Nanobody mutations against a Pseudomonas DRBM domain-containing protein

The target is a DRBM domain-containing protein from Pseudomonas, possibly just one domain of it: MSLLLDRYYSHEIALEEGLTAYVHCDWINSEPGHVASEARIVVRQGDTENQIGRIKGPIQRDDANEQGTKIAEAWYAKQKGLTTE

The starting nanobody, numbered sequentially along its chain: QVQLVESGGGLVQAGGSLRLSCAASGRTSSIYAMGWFRQAQGKEREFVATITLSGGSKYYTNSVKGRFTISRDDATNTVYLQMNSLKPEDTAIYYCAAKDKSRRGILYTVGIADYWGQGTQVTVSS

The predicted pose of the binder on its target:
């Protein structure tokens, strides 16, 4: 159940070819796919995964995905030394 | 599907300015980010500038910072690249690109762009 829900509701952030971030939510049992008790932001490169952040719940899916995306983008911008504005 | 159409390229003297436009049409509500890449003759396509459409965050390659400005007009689904203080090394075909919001992230590399325009030539003469 949780693996299937995670794959179905997992949010993907494509940072570059071969480097993808994910928002992995741990769903509250009464609210599967809608409200998470926490979300982990991980980056995957090949077979390697590393956690780069965590969001403490309760948090709705869309809010977790939005916050998780900002975490992943900030992490990636820092890794690449991207110039803002 | 999303279609991107660039305009505004041309021939300009070094030190001059050009403004490029990229109009998006089709399923534009699916777009997370738009940006500009360029390809000089004999070189690989490289990142120039990008803007996220939800937050308006802007990112630039170092060689254009302070000279180029990316902006957008939400009402027309159009993104602009204002290019000032142009140098001969800015000569290239400039491509508009867009990234679908199903896989969000900074539109920084060629490999993660989902849609491309046809390109517009910019030539900077010395």
């Amino acid at each position: 159940m949780s693996l299937l829900l995670d794959r179905y509701y997992s949010h993907e952030i494509a940072l570059e070819e071969g480097l993808t971030a994910y928002v992995h939510c741990d769903w509250i049992n009464s609210e599967p796919g809608h409200v998470a008790s926490e979300a982990r932001i991980v980056v995957r490169q090949g077979d390697t995964e590393n956690q780069i952040g965590r969001i403490k719940g309760p948090i709705q899916r869309d809010d977790a995905n939005e916050q998780g995306t900002k975490i992943a983008e900030a992490w990636y911008a820092k890794q690449k030394g991207l110039t803002t504005e | 599907q999303v279609q991107l159409v660039e305009s505004g390229g041309g021939l300009v003297q070094a030190g001059g300015s050009l403004r490029l436009s990229c109009a998006a049409s089709g399923r534009t509500s699916s777009i997370y980010a738009m940006g500009w890449f360029r390809q000089a003759q004999g070189k690989e396509r490289e990142f120039v500038a990008t803007i996220t459409l939800s937050g308006g965050s802007k990112y630039y390659t170092n060689s254009v910072k302070g000279r180029f400005t990316i902006s957008r007009d939400d009402a027309t689904n159009t993104v602009y690249l204002q290019m000032n203080s142009l140098k001969p090394e800015d000569t290239a075909i400039y491509y508009c690109a867009a990234k679908d919001k199903s896989r969000r992230g900074i539109l920084y590399t060629v490999g993660i762009a989902d849609y491309w325009g046809q390109g517009t030539q910019v030539t900077v003469s010395s």

All structures and binding effects here are computed rather than measured, so however plausible, they remain predictions.

Trial 1. Serine in place of Thr109 with tyrosine in place of Ile112, both in the binder's CDR3, is predicted to be damaging. Ile112 rests against target Leu15 and Glu16, while Thr109 only grazes Glu16 and Tyr76. The mutant cannot be placed reliably, and neither mutation can be blamed separately. The starting design remains the template, the best design so far.

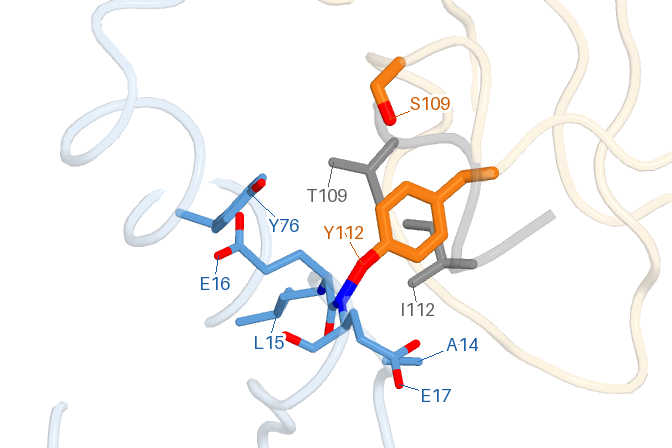
Tyrosine in place of Ile112 and serine in place of Thr109 near target Leu15, Glu16 and Tyr76, with old side chains gray, new ones orange and target residues blue. The close-ups each come from a single predicted structure, whose polar contacts are dashed; some don't hold up in repeat predictions, and the text doesn't count them.

Trial 2. Methionine in place of CDR3's Arg104 is predicted to be damaging. The arginine lies against target His11 and Thr69, and its backbone hydrogen bonds to that of Ala14. With methionine, no dependable pose emerges. Losing a positive charge beside an acidic target may be the reason.

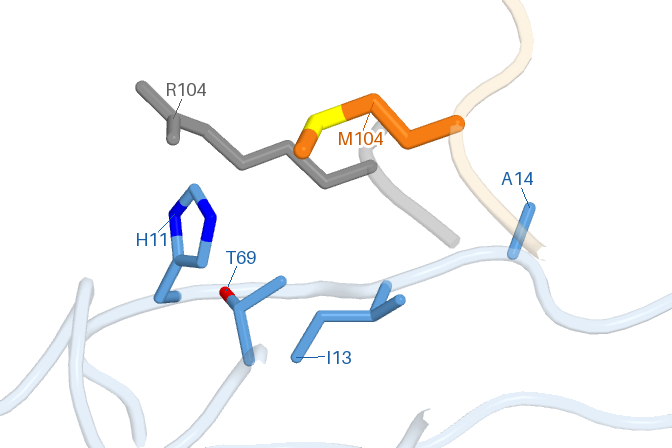
Methionine in place of Arg104, beside target His11, Ala14 and Thr69.

Trial 3. Isoleucine in place of Tyr59, in CDR2, is predicted to be highly advantageous. The tyrosine touches target Leu82 and Thr84, whereas isoleucine sits against Leu82 and the helix residue Ala77, and the pose shifts. Binder Thr52 and Ser54 gain hydrogen bonds to target Glu73, while binder Tyr32 loses its own and Ile106 leaves Ala77. A compact hydrophobic side chain probably lets CDR2 settle against the helix. This becomes the template.

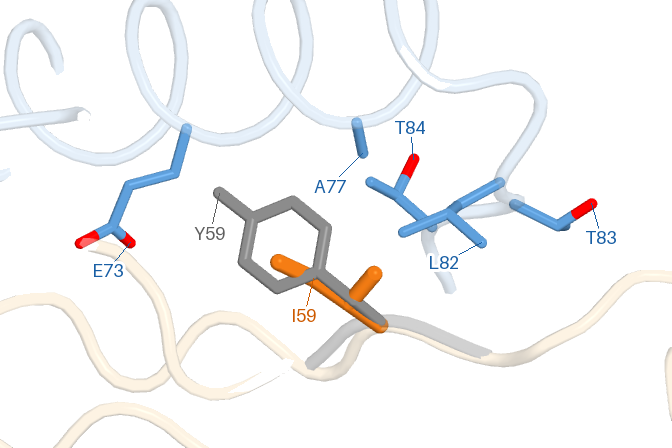
Isoleucine in place of Tyr59 near target Ala77, Leu82 and Thr84, with the old binder laid onto the new pose.

Trial 4. Glutamate in place of Gly55 plus threonine in place of Ser57, both in CDR2, is predicted to be severely damaging. Gly55 skims target Thr69, Lys70 and Glu73, and Ser57 hydrogen bonds to Glu73. The mutant's position is uncertain. The new acid might repel Glu73, or threonine's methyl might disturb the hydrogen bond.

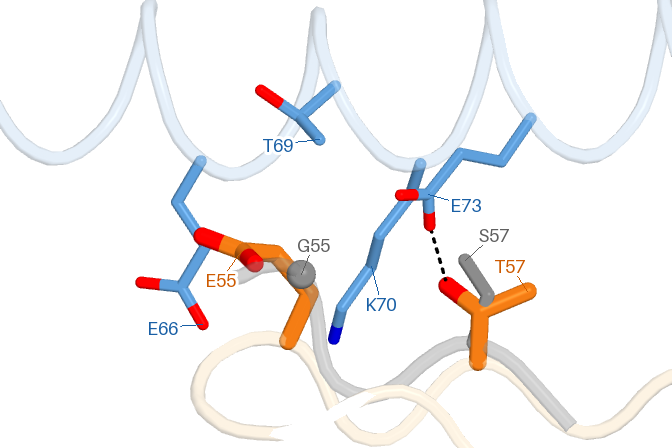
Glutamate in place of Gly55 and threonine in place of Ser57, by target Thr69, Lys70 and Glu73.

Trial 5. Threonine in place of Gly55, alone, is also predicted to be severely damaging. The glycine's light contact with the target helix gives way to an unresolved pose. This CDR2 turn may lack the room or backbone geometry for a branched side chain.

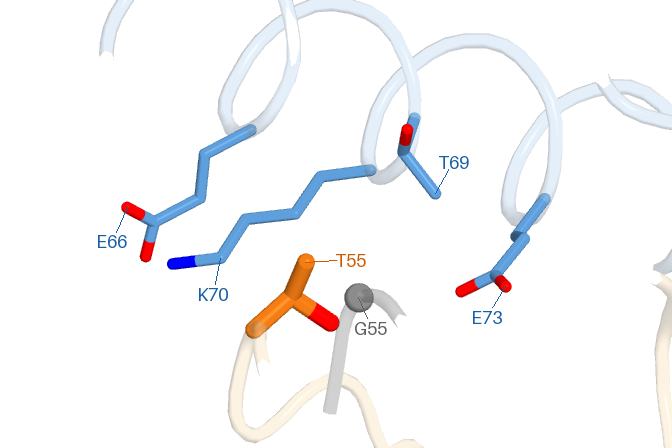
Threonine in place of Gly55, facing target Thr69, Lys70 and Glu73.

Trial 6. Pairing valine in place of Ile59 with serine in place of CDR3's Gly105 is predicted to be very damaging. Ile59 covers target Ala77 and Leu82, and Gly105 brushes the strand from Ala14 to Glu16. No trustworthy complex results. Valine could underfill its site, or serine could crowd the strand.

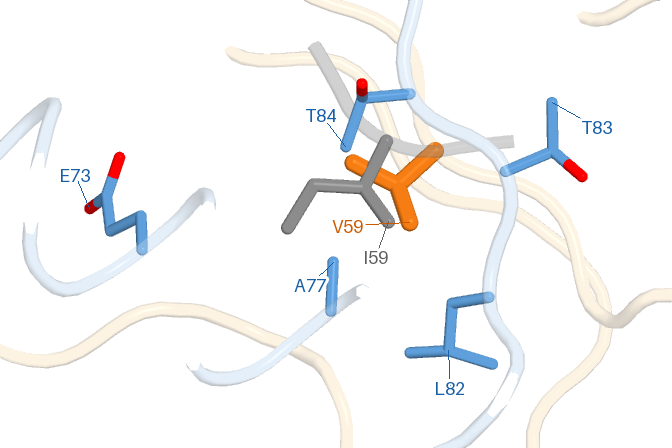
Valine in place of Ile59, near target Ala77 and Leu82.

Trial 7. Asparagine in place of CDR2's Thr52 is predicted to be highly damaging. Threonine both leans on target Glu73 and hydrogen bonds to it, while the mutant finds no convincing pose. Asparagine can donate hydrogen bonds too, so the exact reach and shape of threonine seem to matter.

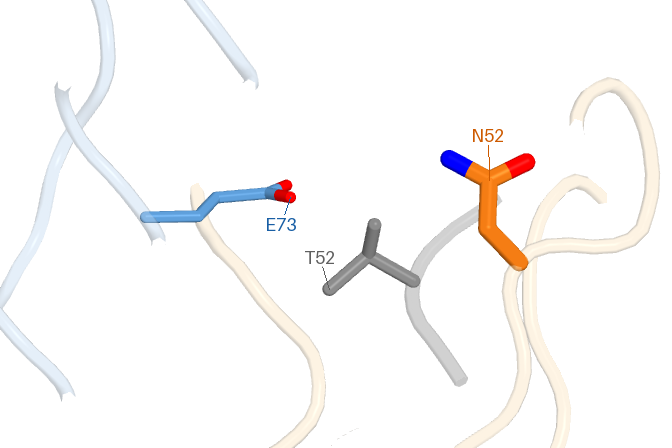
Asparagine in place of Thr52, next to target Glu73.

Trial 8. With asparagine in place of Lys58 in CDR2, the effect is predicted to be severely damaging. The backbone hydrogen bond to target Glu85 survives, but the lysine's packing against that residue goes. Binder Thr52 and Ser54 also loosen their hold on target Glu73. A long, positive side chain plausibly suits the target's acidic end and helps seat the loop.

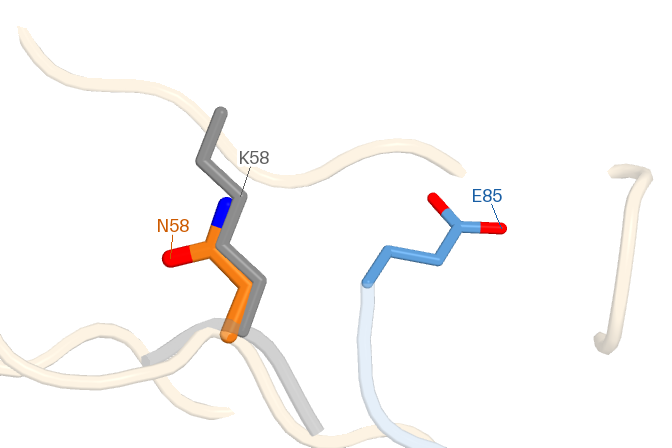
Asparagine in place of Lys58, alongside target Glu85.

Trial 9. Tyrosine in place of CDR2's Ser54 is predicted to be advantageous. Serine's hydrogen bond to target Glu73 is traded for a ring lying against His11 on the strand and Asn65, Glu66 and Thr69 on the helix. The added buried surface likely outweighs the lost bond. The mutation joins Ile59 in the template.

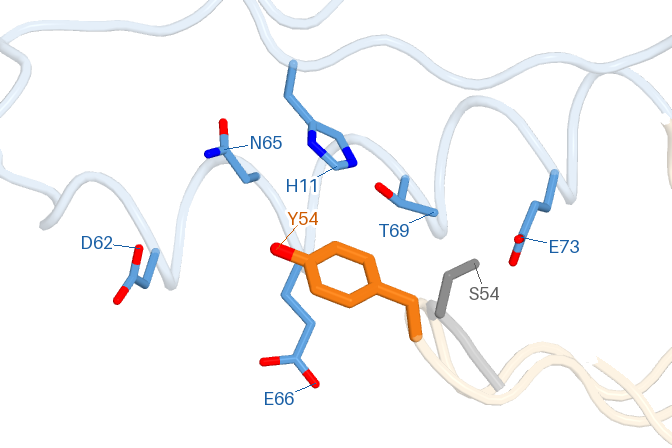
Tyrosine in place of Ser54, among target His11, Asn65, Glu66, Thr69 and Glu73.

Trial 10. Leucine in place of Gly105 is predicted to be very damaging. In this template, the glycine's backbone hydrogen bonds to that of target Ala14; leucine loses this and touches Glu16 instead. Binder Arg104 gives up a salt bridge to target Glu12 and contacts with Ala14 and Thr20. New links from binder Arg103 to target Glu17 and from binder Tyr108 to target Tyr76 do not compensate. The side chain appears to pry CDR3 off the strand.

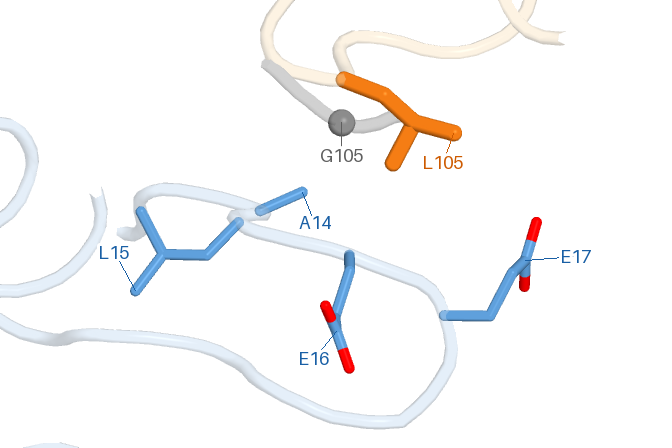
Leucine in place of Gly105, against target Ala14 through Glu17.

Trial 11. Tyrosine in place of Ile59 together with proline in place of CDR3's Tyr108 is predicted to be severely damaging. Tyr108 lies across target Tyr76, Lys80 and Leu82, next to Ile59's patch, and the mutant has no reliable placement. The first mutation undoes the change from trial 3, while the second removes a broad ring and constrains the backbone. Either could contribute.

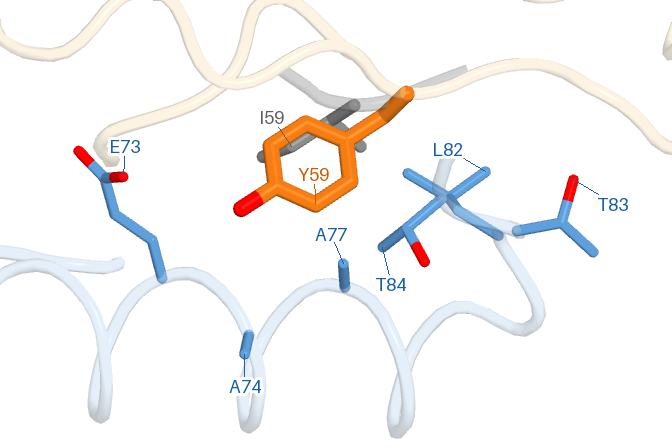
Tyrosine in place of Ile59, near target Ala77, Leu82 and Thr84.

Trial 12. Aspartate in place of Thr52 and glutamine in place of Gly105 are jointly predicted to be highly damaging. The template uses these positions to hydrogen bond to target Glu73 and the Ala14 backbone, respectively, and the mutant's pose is indeterminate. Aspartate would set acid against acid, and glutamine would add bulk at the strand.

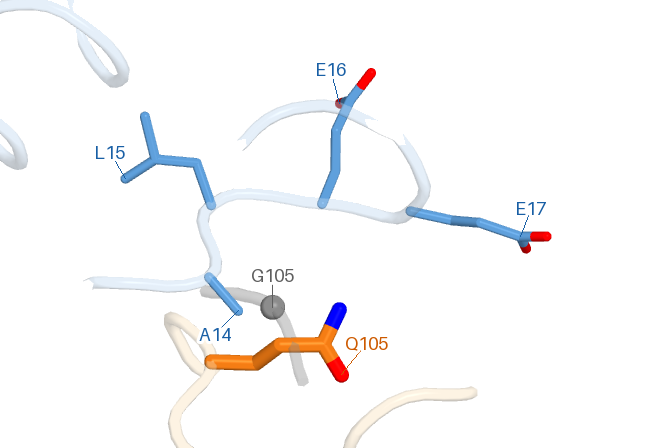
Glutamine in place of Gly105, by target Ala14 through Glu17.

Trial 13. Threonine in place of Gly105 is predicted to be damaging, though less so than leucine. The backbone bond to target Ala14 fades to a faint touch on Ala14 and Leu15, and binder Arg104 again loses Glu12, Ala14 and Thr20. Binder Tyr32 and Ile106 pick up target Glu73, but even a modest side chain seems to obstruct the strand pairing.

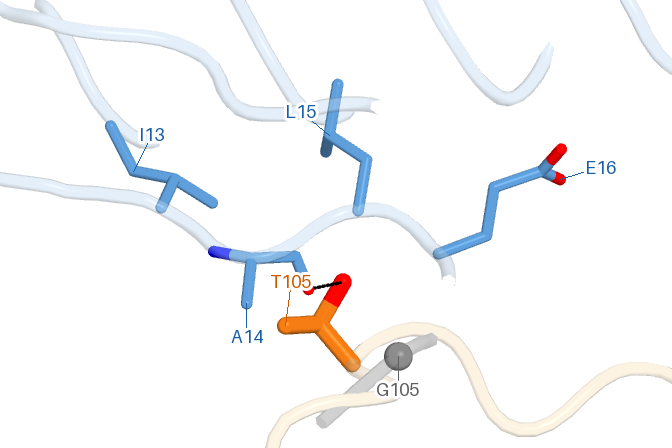
Threonine in place of Gly105, beside target Ala14 and Leu15.

Trial 14. For phenylalanine in place of CDR3's Ile106, the result is predicted to be very damaging. Both residues touch target Leu15 and Tyr76, but the ring, which also reaches Glu73, forfeits the backbone hydrogen bond with Leu15. Binder Tyr54 loses target Glu66 and binder Arg104 loses Thr20, although binder Tyr32 gains a bond to Glu73. The ring is probably too large for the space between strand and helix.

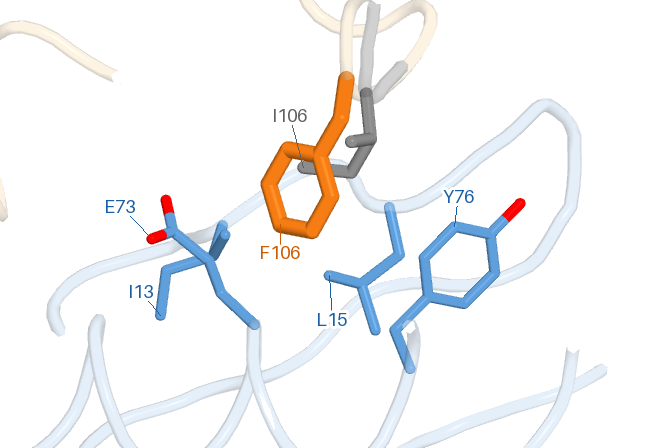
Phenylalanine in place of Ile106, among target Leu15, Glu73 and Tyr76.

Trial 15. Glutamine in place of Ile59 combined with lysine in place of Gly105 is predicted to be severely damaging. The mutant cannot be positioned with any certainty. It puts a polar amide where isoleucine meets target Ala77 and Leu82, and a long side chain where glycine pairs with Ala14, so both mutations are suspects.

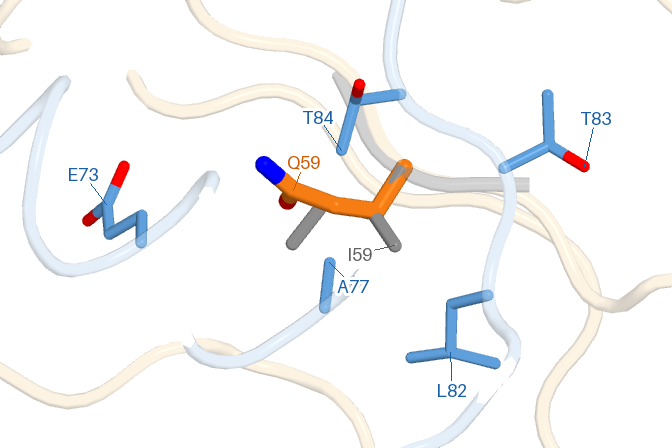
Glutamine in place of Ile59, facing target Ala77 and Leu82.

Trial 16. Alanine in place of both Gly55 and Gly56 is predicted to be advantageous. Position 55 goes from skimming the target helix to resting on Thr69 and Lys70, with a backbone hydrogen bond to Lys70, and position 56 keeps its own bond to that lysine. Binder Tyr32 gains a hydrogen bond to target Glu73, and binder Arg104 exchanges its Glu12 salt bridge for bonds to the Glu16 and Leu19 backbones. Methyl groups may fill a small gap and stiffen the turn, though the credit cannot be divided. Both alanines enter the template.

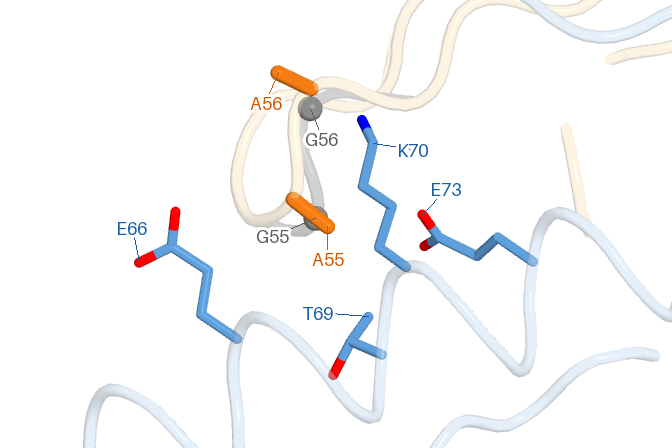
Alanine in place of Gly55 and Gly56, against target Thr69 and Lys70.

Trial 17. Lysine in place of Arg104 is predicted to be tolerated, with essentially no change. Arginine's hydrogen bonds to target Thr20 and the Glu16 and Leu19 backbones give way to a salt bridge with Glu17, while contact with Ala14 persists. Taken with methionine's result in the earlier pose, this suggests that positive charge matters most. The template keeps arginine.

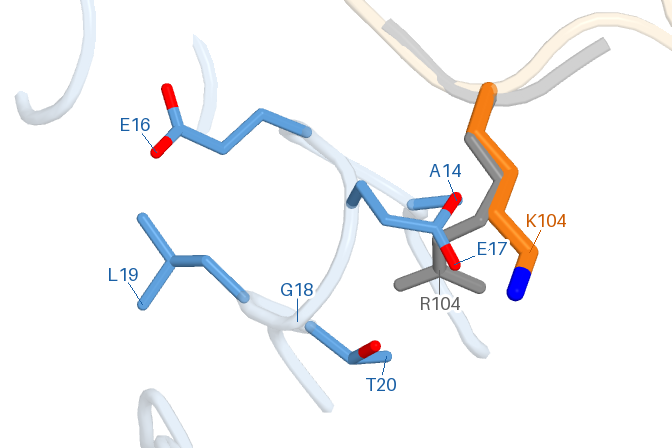
Lysine in place of Arg104, near target Ala14, Glu16, Glu17, Leu19 and Thr20.

Trial 18. Leucine in place of Ile59 with valine in place of Tyr108 is predicted to be highly damaging. Leucine keeps target Ala77 but loses Leu82, and valine keeps Leu82 but loses Tyr76 and Lys80. Hydrogen bonds from binder Tyr32, Ala56 and Arg104 also disappear, though Arg104 regains target Glu12. Thinner coverage of this hydrophobic patch is the likely cause, with neither mutation isolated.

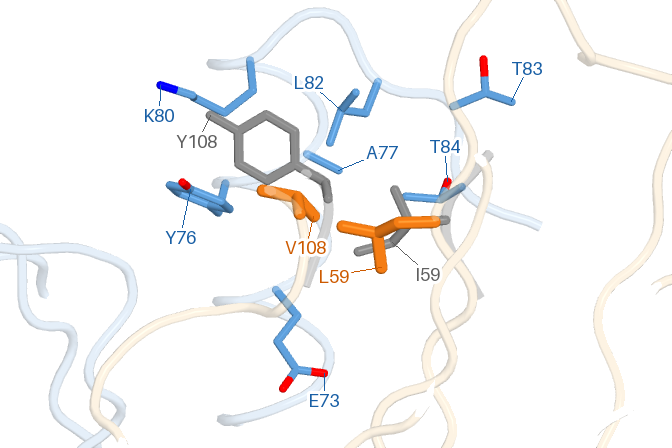
Leucine in place of Ile59 and valine in place of Tyr108, around target Tyr76, Ala77, Lys80 and Leu82.

The best design comes from trial 16. It carries Tyr54, Ala55, Ala56 and Ile59, all in CDR2, and is predicted to be far better than the start, with a confidently modelled interface: QVQLVESGGGLVQAGGSLRLSCAASGRTSSIYAMGWFRQAQGKEREFVATITLYAASKIYTNSVKGRFTISRDDATNTVYLQMNSLKPEDTAIYYCAAKDKSRRGILYTVGIADYWGQGTQVTVSS

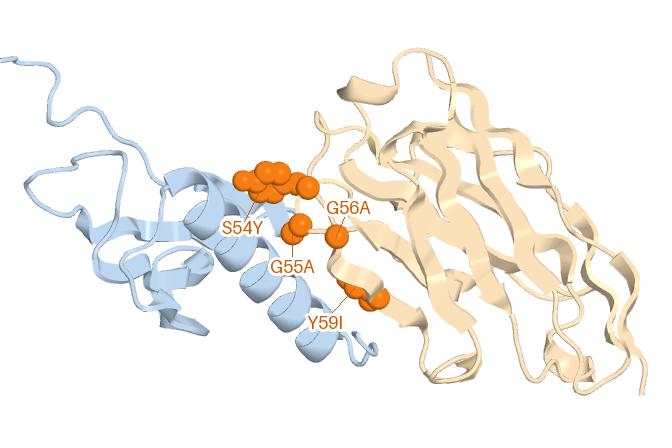
The whole final complex, with the target pale blue, the binder pale orange and side chains that differ from the start as orange spheres.

Against this target, the predictions favor a CDR2 fitted closely to the helix. That means isoleucine at binder position 59 for target Ala77 and Leu82, tyrosine at 54 between target His11 and the helix, and small alanines at 55 and 56 by target Lys70. Target Glu73 takes hydrogen bonds from the hydroxyls of binder Tyr32, Thr52 and Ser57. The target's tail, Thr83 to Glu85, pairs with the backbone of binder Lys58 and Tyr60, and lysine's charge complements Glu85.

In CDR3, the predictions favor arginine or lysine at 104, with Gly105 and Ile106 pairing backbone to backbone with target Ala14 and Leu15. They also favor keeping Tyr108 over target Tyr76, Lys80 and Leu82, though it is only ever changed alongside position 59. They argue against a side chain at 105, an aromatic ring at 106, threonine at 55, asparagine at 52, and removing the positive charge at 58 or 104.